# Substitutions in a nanobody designed against a bacterial four helix bundle protein

Target, a bacterial four helix bundle protein: MKFEDLDVWKRSARLSADIYKALINLKDYGFKDQITRSGLSIPSNIAEGMERESPKECINFLSYAKGSCGELRTQVYIGMDIGYINEQSGKLWINETREISAMLVGLEPISVGHVHMVRALPTGLLGHV

Starting nanobody, numbered sequentially along the chain: QVQLVESGGGLVQAGGSLRLSCAASGFTNRVLAVAWYRQAPGKEREWVAAIITGLPAPRYADSVKGRFTISRDNAKNTVYLQMNSLKPEDTAVYYCNVVAKRPGPGTVDYWGQGTQVTVSA

The two are predicted to dock like this:
Amino acid sequence: MKFEDLDVWKRSARLSADIYKALINLKDYGFKDQITRSGLSIPSNIAEGMERESPKECINFLSYAKGSCGELRTQVYIGMDIGYINEQSGKLWINETREISAMLVGLEPISVGHVHMVRALPTGLLGHV
Amino acid sequence: QVQLVESGGGLVQAGGSLRLSCAASGFTNRVLAVAWYRQAPGKEREWVAAIITGLPAPRYADSVKGRFTISRDNAKNTVYLQMNSLKPEDTAVYYCNVVAKRPGPGTVDYWGQGTQVTVSA
């Protein structure tokens, strides 16, 4: 399967492009450079991870992409607060970073586990742990 | 404590099949990947197959594509490697590997003790 076939790659690439387009006339070049770099890093790291044979290397790049989601989301919140990003676009982008991040880790609903344990059992590929 | 126990290895003739199992228990952290590795005598351990959490398809080393299939049974916390059309060069100790998220930065690897696969001509 090629990375171009992944929904998570397609959505992150679109998000990156949308941010570039929305901020094309922004004159704060420092903010613009940082936020567009963060946005671009998400699909770039997904693609890099998919091209790696080693599962551990692939996981590392997917982890970098997830980190870029958090960085981008922070910058979108700040951009909204300082007036660089309109509220409608900012809310859509924040939600998209959350969904992309969830896709990268394969999140499942947290379930309440054992009577003697504080938190629900972690979920993942092997299920119950 | 985390435990990975492989089984299903053995002696088989070329062209034959084996199914390896890896029973997992004791995980409290999010599992990021499950994989099979192998190590032939005098060689470095090499990756064979993996399922990465969040990706839709399993991944395989070129040397085993079309012959091996990795799968999982989440209800049993077990990972499988179906090995078909076995060749003498597949002879190795096969290891189950689980990559989990650490509470802090990074990941941690867990390994089983290995199960021997010997393919005779």

Every statement about binding was inferred from predicted structures, and nothing was measured experimentally.

## 1. Pro56→Arg and Val99→Ile

In the starting nanobody, Pro56 of CDR2 lay against target Met1 and Leu6, and Val99 of CDR3 against target Ile59. Together, Pro56→Arg and Val99→Ile were predicted to stabilize the complex, and this variant became the incumbent, the design against which the next was compared.

Arg56 formed a salt bridge with Glu108 in a target loop, while the larger Ile99 kept the Ile59 contact and also reached target Lys56. The nanobody moved on the target, bringing its Ala57 against target Met1. Both the charge pair and the wider nonpolar contact could have helped, but their contributions were not separated.

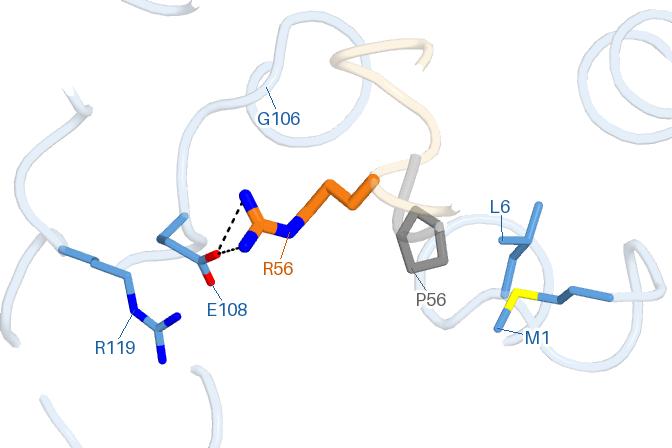
Pro56→Arg near target Met1, Leu6 and Glu108, with the old side chain in gray, the new one in orange and target residues in blue. These views use one predicted model apiece and draw its polar contacts as dashes; the text counts only contacts that most of the models share.

## 2. Val31→Leu, Arg59→Asn and Thr107→Trp

This round combined Val31→Leu in CDR1, Arg59→Asn in CDR2 and Thr107→Trp in CDR3. Val31 had grazed target Leu126, and Thr107 had grazed target Lys56 and Ile59. Arg59 had rested on target Met50 and hydrogen-bonded to the backbone of target Met50 and Arg52. Predicted binding was reduced, and the incumbent was retained.

In the altered pose, Trp107 and binder Asp109 lay against target Lys56, and Trp107 hydrogen-bonded to target Asn60. Leu31 had no persistent partner, and Asn59 only brushed its former ones. Asparagine was probably too short to replace the arginine's hydrogen bonds, a loss that may have outweighed the new CDR3 contacts.

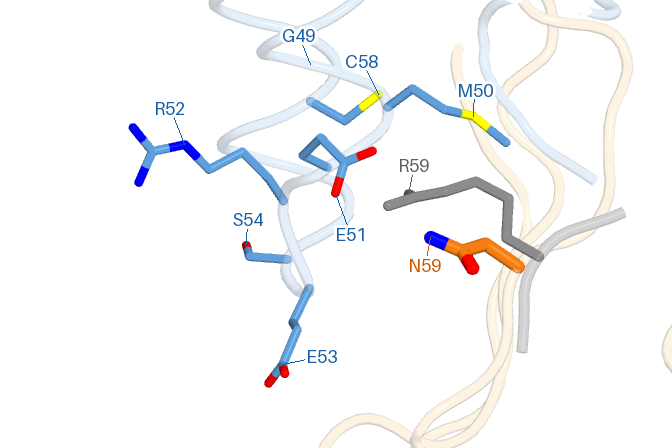
Arg59→Asn beside target Met50, Arg52 and neighboring residues.

## 3. Pro58→Leu

Pro58 in CDR2 had made no lasting contact with the target. Its replacement by leucine improved predicted binding, and the substitution was carried forward.

Leu58 did not engage the target either. Elsewhere, binder Ala33 gained a contact with target Ile59, and binder Ile99 with target Pro55, while the contacts of binder Thr53 with target Gly106 and binder Ala57 with target Met1 disappeared. Binder Asp62 also no longer sat near the like-charged target Glu53. The benefit therefore appeared indirect, perhaps because removing the proline ring let the backbone settle differently.

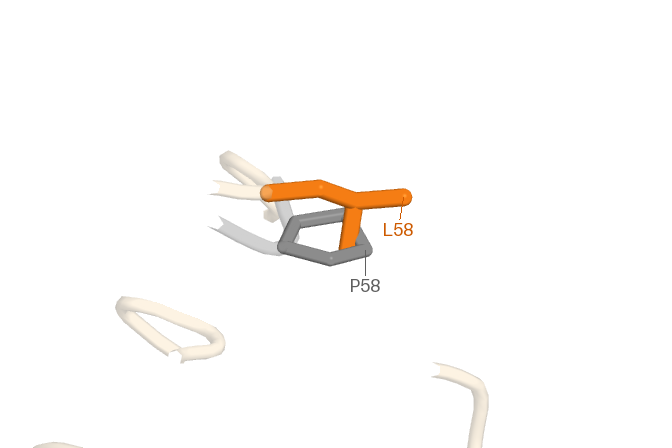
Pro58→Leu, with no target residue close enough to be drawn.

## 4. Phe27→His, Leu55→Thr and Thr107→Ser

Phe27→His in CDR1 and Thr107→Ser in CDR3 altered residues that had only skimmed target Thr123 and Lys56, respectively. Leu55→Thr in CDR2 altered one nestled against target Leu6 and Leu62. The combination was predicted to destabilize the complex severely and was discarded.

No reliable binding orientation emerged, so new contacts could not be assigned. A short, polar threonine would be expected to cover the two target leucines poorly, although the loss of Phe27 might also have disturbed the shape of CDR1.

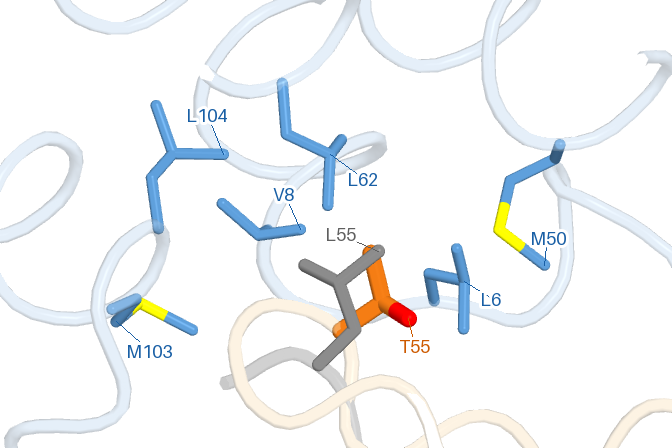
Leu55→Thr among target Leu6, Met50, Leu62 and nearby residues.

## 5. Thr53→Ile

In the incumbent, Thr53 of CDR2 lacked a consistent target partner. Thr53→Ile was predicted to stabilize the complex and gave a new incumbent.

Ile53 lay against Gly106 in a target loop, and binder Arg56 gained hydrogen bonds to the backbone of target Met103 and Leu107. Isoleucine keeps the branching of threonine but is larger and nonpolar, which may have suited the exposed backbone of a glycine and helped position the nearby arginine.

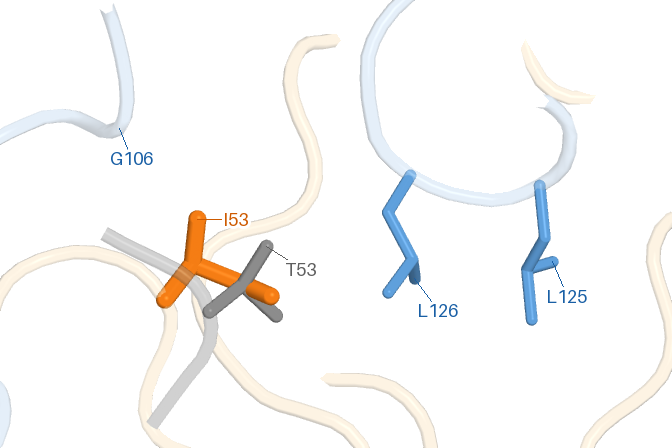
Thr53→Ile near target Gly106, Leu125 and Leu126.

## 6. Val34→Leu and Ala35→Asp

Adjacent CDR1 residues were changed by Val34→Leu and Ala35→Asp. Val34 had been in marginal contact with target Leu125 and Leu126, and Ala35 with target Pro55. Predicted binding was essentially unchanged, so the incumbent stood.

Asp35 made fuller contact with target Pro55, whereas Leu34 had no regular contact with the target. A small gain at one position may have been offset at the other, or by the cost of placing a charge against a nonpolar ring.

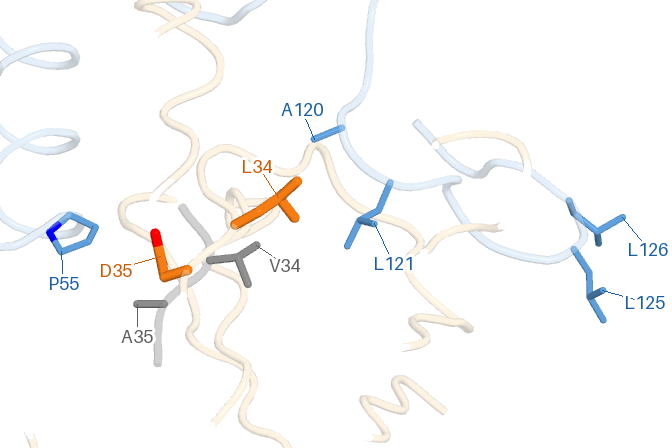
Val34→Leu and Ala35→Asp with target Pro55, Leu125 and Leu126.

## 7. Ile53→Leu and Arg59→Ser

Ile53→Leu and Arg59→Ser both fell in CDR2, where Ile53 had rested on target Gly106 and Arg59 had bonded to the backbone of target Met50 and Arg52. The pair reduced predicted binding and was not kept.

Leu53 only grazed target Met103 and Gly106, and Ser59 lost steady contact altogether. Serine presumably could not span the distance covered by arginine, and the different branching of leucine may have loosened the fit at position 53. Either effect could have accounted for the result.

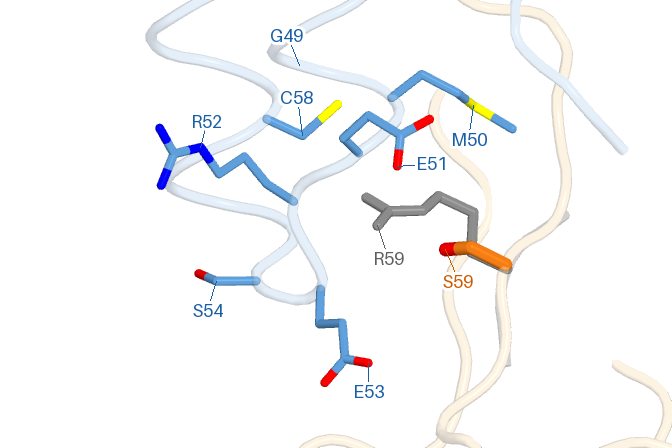
Arg59→Ser beside target Met50, Arg52 and adjoining residues.

## 8. Ile53→Thr and Arg56→Leu

Ile53→Thr restored the starting residue at the position facing target Gly106. It was paired with Arg56→Leu, where the arginine had lain along target Met103, hydrogen-bonded to the backbone of target Met103 and Leu107, and formed a salt bridge with target Glu108. Predicted binding fell sharply, leaving the incumbent in place.

Thr53 made only a glancing contact with target Glu108, and Leu56 made no stable one. The nanobody was displaced, and its Arg59 no longer rested on target Met50. Reversing round 5 probably explained part of the loss, and the inability of leucine to supply a charge or side-chain hydrogen bonds probably added to it.

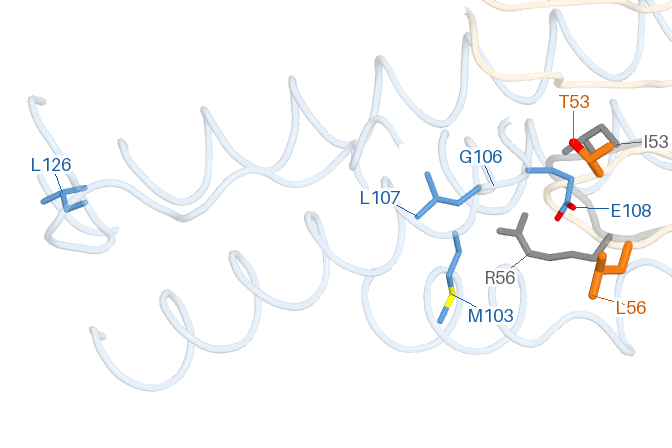
Arg56→Leu and Ile53→Thr near target Met103, Gly106, Leu107 and Glu108.

## 9. Leu32→Gly and Arg59→Val

Leu32 in CDR1 had covered Ile59 on a target helix, and binder Arg59 had held the target backbone at Met50 and Arg52. Introducing Leu32→Gly with Arg59→Val was predicted to destabilize the complex, and neither was adopted.

Gly32 scarcely reached target Ile59. Val59 preserved the nonpolar contact with target Met50 but could not form the hydrogen bonds. All three replacements of Arg59 had thus accompanied reduced predicted binding, suggesting a need for a long hydrogen-bond donor, although none was tested alone.

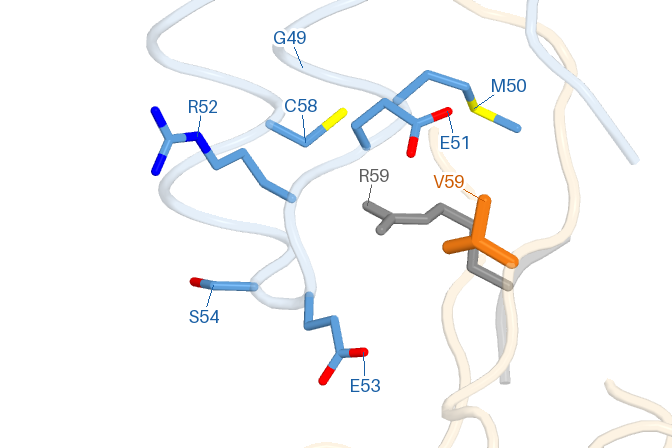
Arg59→Val with target Met50, Arg52 and surrounding residues.

## 10. Ala35→Asp

Ala35→Asp was next made by itself, at the CDR1 position that lightly touched target Pro55. Relative to the incumbent, predicted binding was reduced, and the variant was set aside.

Asp35 again lay against target Pro55, but binder Ala33 lost its contact with target Ile59, and binder Arg56 lost its salt bridge with target Glu108. With Val34 still beside it, the aspartate seemed to gain a local contact at the expense of others.

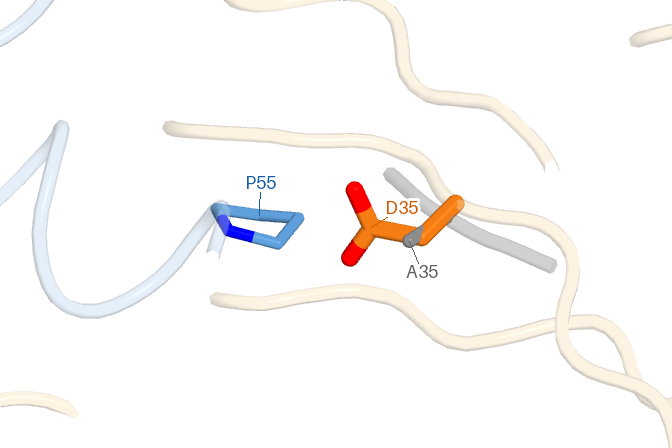
Ala35→Asp next to target Pro55.

## 11. Ile52→Phe, Gly54→Phe and Ile99→Met

This variant carried Ile52→Phe and Gly54→Phe in CDR2 and Ile99→Met in CDR3. Ile52 had contacted target Pro55 and Cys58, and Ile99 had contacted target Pro55 and Lys56. Gly54 had sat at the edge of contact with target Val8, Leu62, Met103, Leu104 and Gly106. A large reduction in predicted binding followed, and the incumbent was kept.

The complex could not be modelled with confidence. Gly54 was closely surrounded and Ile52 already met the helix, so the aromatic rings probably lacked room. The effect of Met99 could not be distinguished.

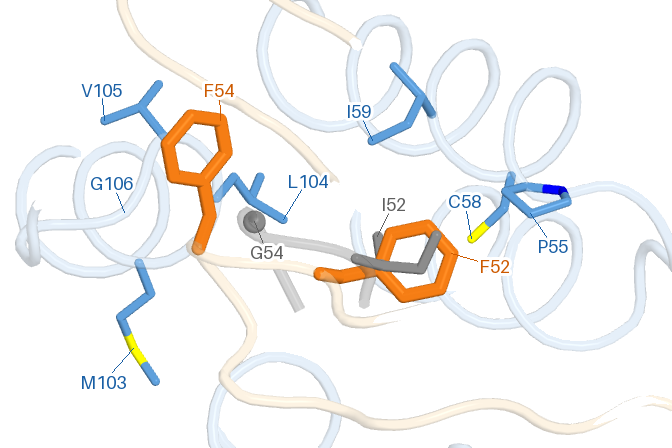
Gly54→Phe and Ile52→Phe near target Pro55, Cys58, Met103, Leu104 and Gly106.

## 12. Lys101→Ala

Lys101 in CDR3 had no sustained contact with the target. Lys101→Ala left predicted binding about the same and did not displace the incumbent.

Ala101 was similarly unengaged, consistent with a position that contributed little directly to the interface.

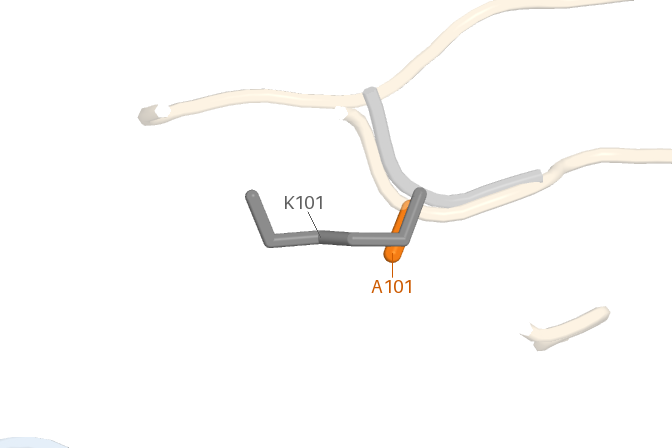
Lys101→Ala, with no target residue near enough to be shown.

## 13. Val34→Leu, Ala35→Asp and Lys101→Ala

The substitutions of rounds 6 and 12 were combined. In the incumbent, Val34 brushed target Leu125 and Leu126, Ala35 brushed target Pro55, and Lys101 had no regular partner. Predicted binding was improved, and all three were carried forward in a new incumbent.

Leu34 now lay against Leu125 near the target's C-terminus, Asp35 contacted target Pro55, and Ala101 remained unengaged. The leucine pairing, absent in round 6, may have supplied the gain. The contacts did not explain why it appeared only once Lys101 was replaced.

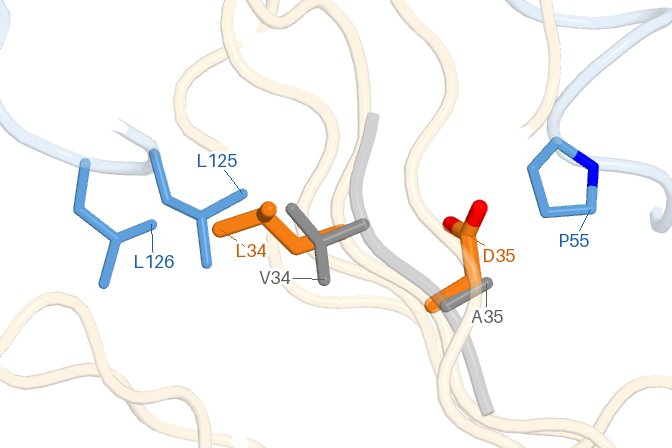
Val34→Leu and Ala35→Asp beside target Pro55, Leu125 and Leu126.

## 14. Asp35→Phe

Asp35→Phe replaced the CDR1 residue resting on target Pro55. It was predicted to destabilize the complex strongly and was rejected.

Phe35 touched target Pro55, Lys56 and Ile59, but the nanobody was repositioned. Binder Leu32 moved from target Ile59 to Val105, and binder Arg59 met target Pro55. Framework Trp47 lost target Glu53, and binder Arg56 lost its hydrogen bond to target Met103. The ring apparently acted as a wedge, enlarging its own contact while disrupting the surrounding fit.

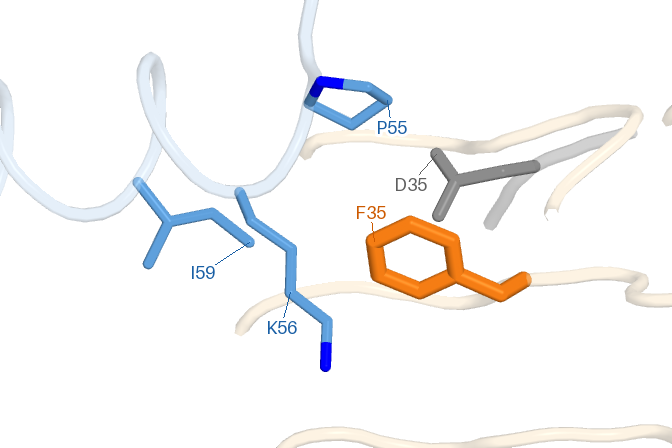
Asp35→Phe with target Pro55, Lys56 and Ile59.

## 15. Arg56→Asp and Ile99→Arg

Arg56→Asp changed the CDR2 residue engaging target Met103, Leu107 and Glu108, and Ile99→Arg changed the CDR3 residue lying on target Pro55 and Lys56. Predicted binding was greatly reduced, and the incumbent remained.

No dependable pose was obtained. In the incumbent's orientation, Asp56 would have faced target Glu108 and Arg99 would have faced target Lys56, so like-charge repulsion was plausible at either site.

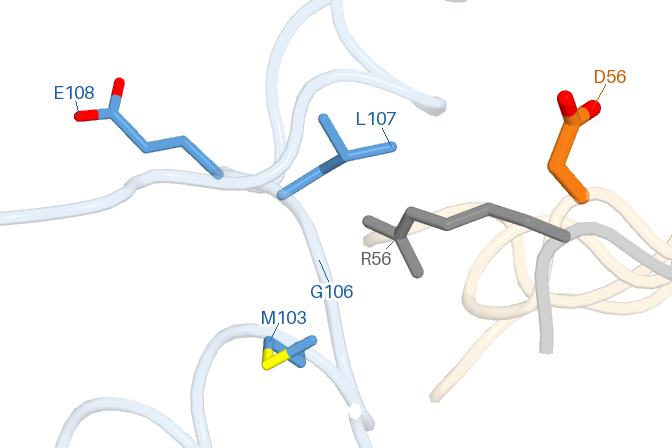
Arg56→Asp near target Met103, Gly106, Leu107 and Glu108.

## Final design and preferences of the target

The best design overall was that of round 13: QVQLVESGGGLVQAGGSLRLSCAASGFTNRVLALDWYRQAPGKEREWVAAIIIGLRALRYADSVKGRFTISRDNAKNTVYLQMNSLKPEDTAVYYCNVIAARPGPGTVDYWGQGTQVTVSA

It carried Val34→Leu, Ala35→Asp, Thr53→Ile, Pro56→Arg, Pro58→Leu, Val99→Ile and Lys101→Ala. Its predicted binding was far better than that of the starting nanobody, and its interface was modelled with confidence.

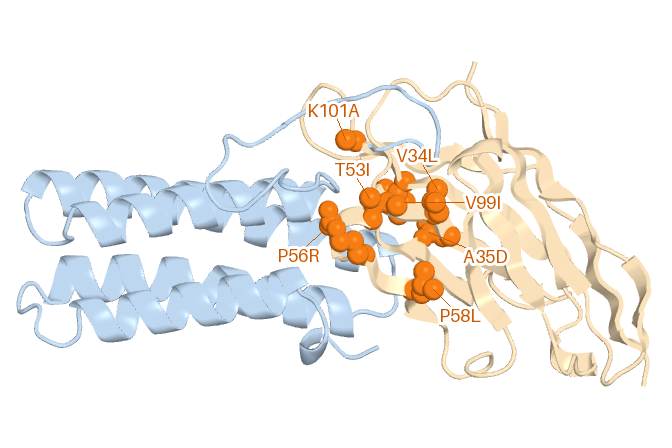
The final complex, with the target in pale blue, the nanobody in pale orange and side chains differing from the start as orange spheres.

The predictions favored close, largely nonpolar coverage of the target helices. Binder Trp47, Ala50, Ile52 and Ile99 gathered around target Pro55, binder Leu32 and Ala33 covered target Ile59, and binder Leu55 met target Leu6, Met50 and Leu62. Binder Leu34 and framework Ala24 and Asn74 engaged target Leu125 and Leu126.

Long, positively charged hydrogen-bond donors appeared to suit the flanking target loops. Binder Arg56 reached target Glu108 and the backbone of Met103 and Leu107, and binder Arg59 reached the backbone of target Met50 and Arg52. Binder Asp109 supplied the opposite charge for target Lys56. Isoleucine at binder position 53 and leucine at 58 were also favored, although neither was a firm contact in the final model, and Asp35 was favored only together with Leu34 and Ala101.

The predictions argued against an aromatic ring at binder position 35. On the less direct evidence of combined substitutions, they also disfavored bulk at 52 and 54, smaller residues at 32 and 55, replacement of Arg56 or Arg59, and like charges facing target Glu108 or Lys56.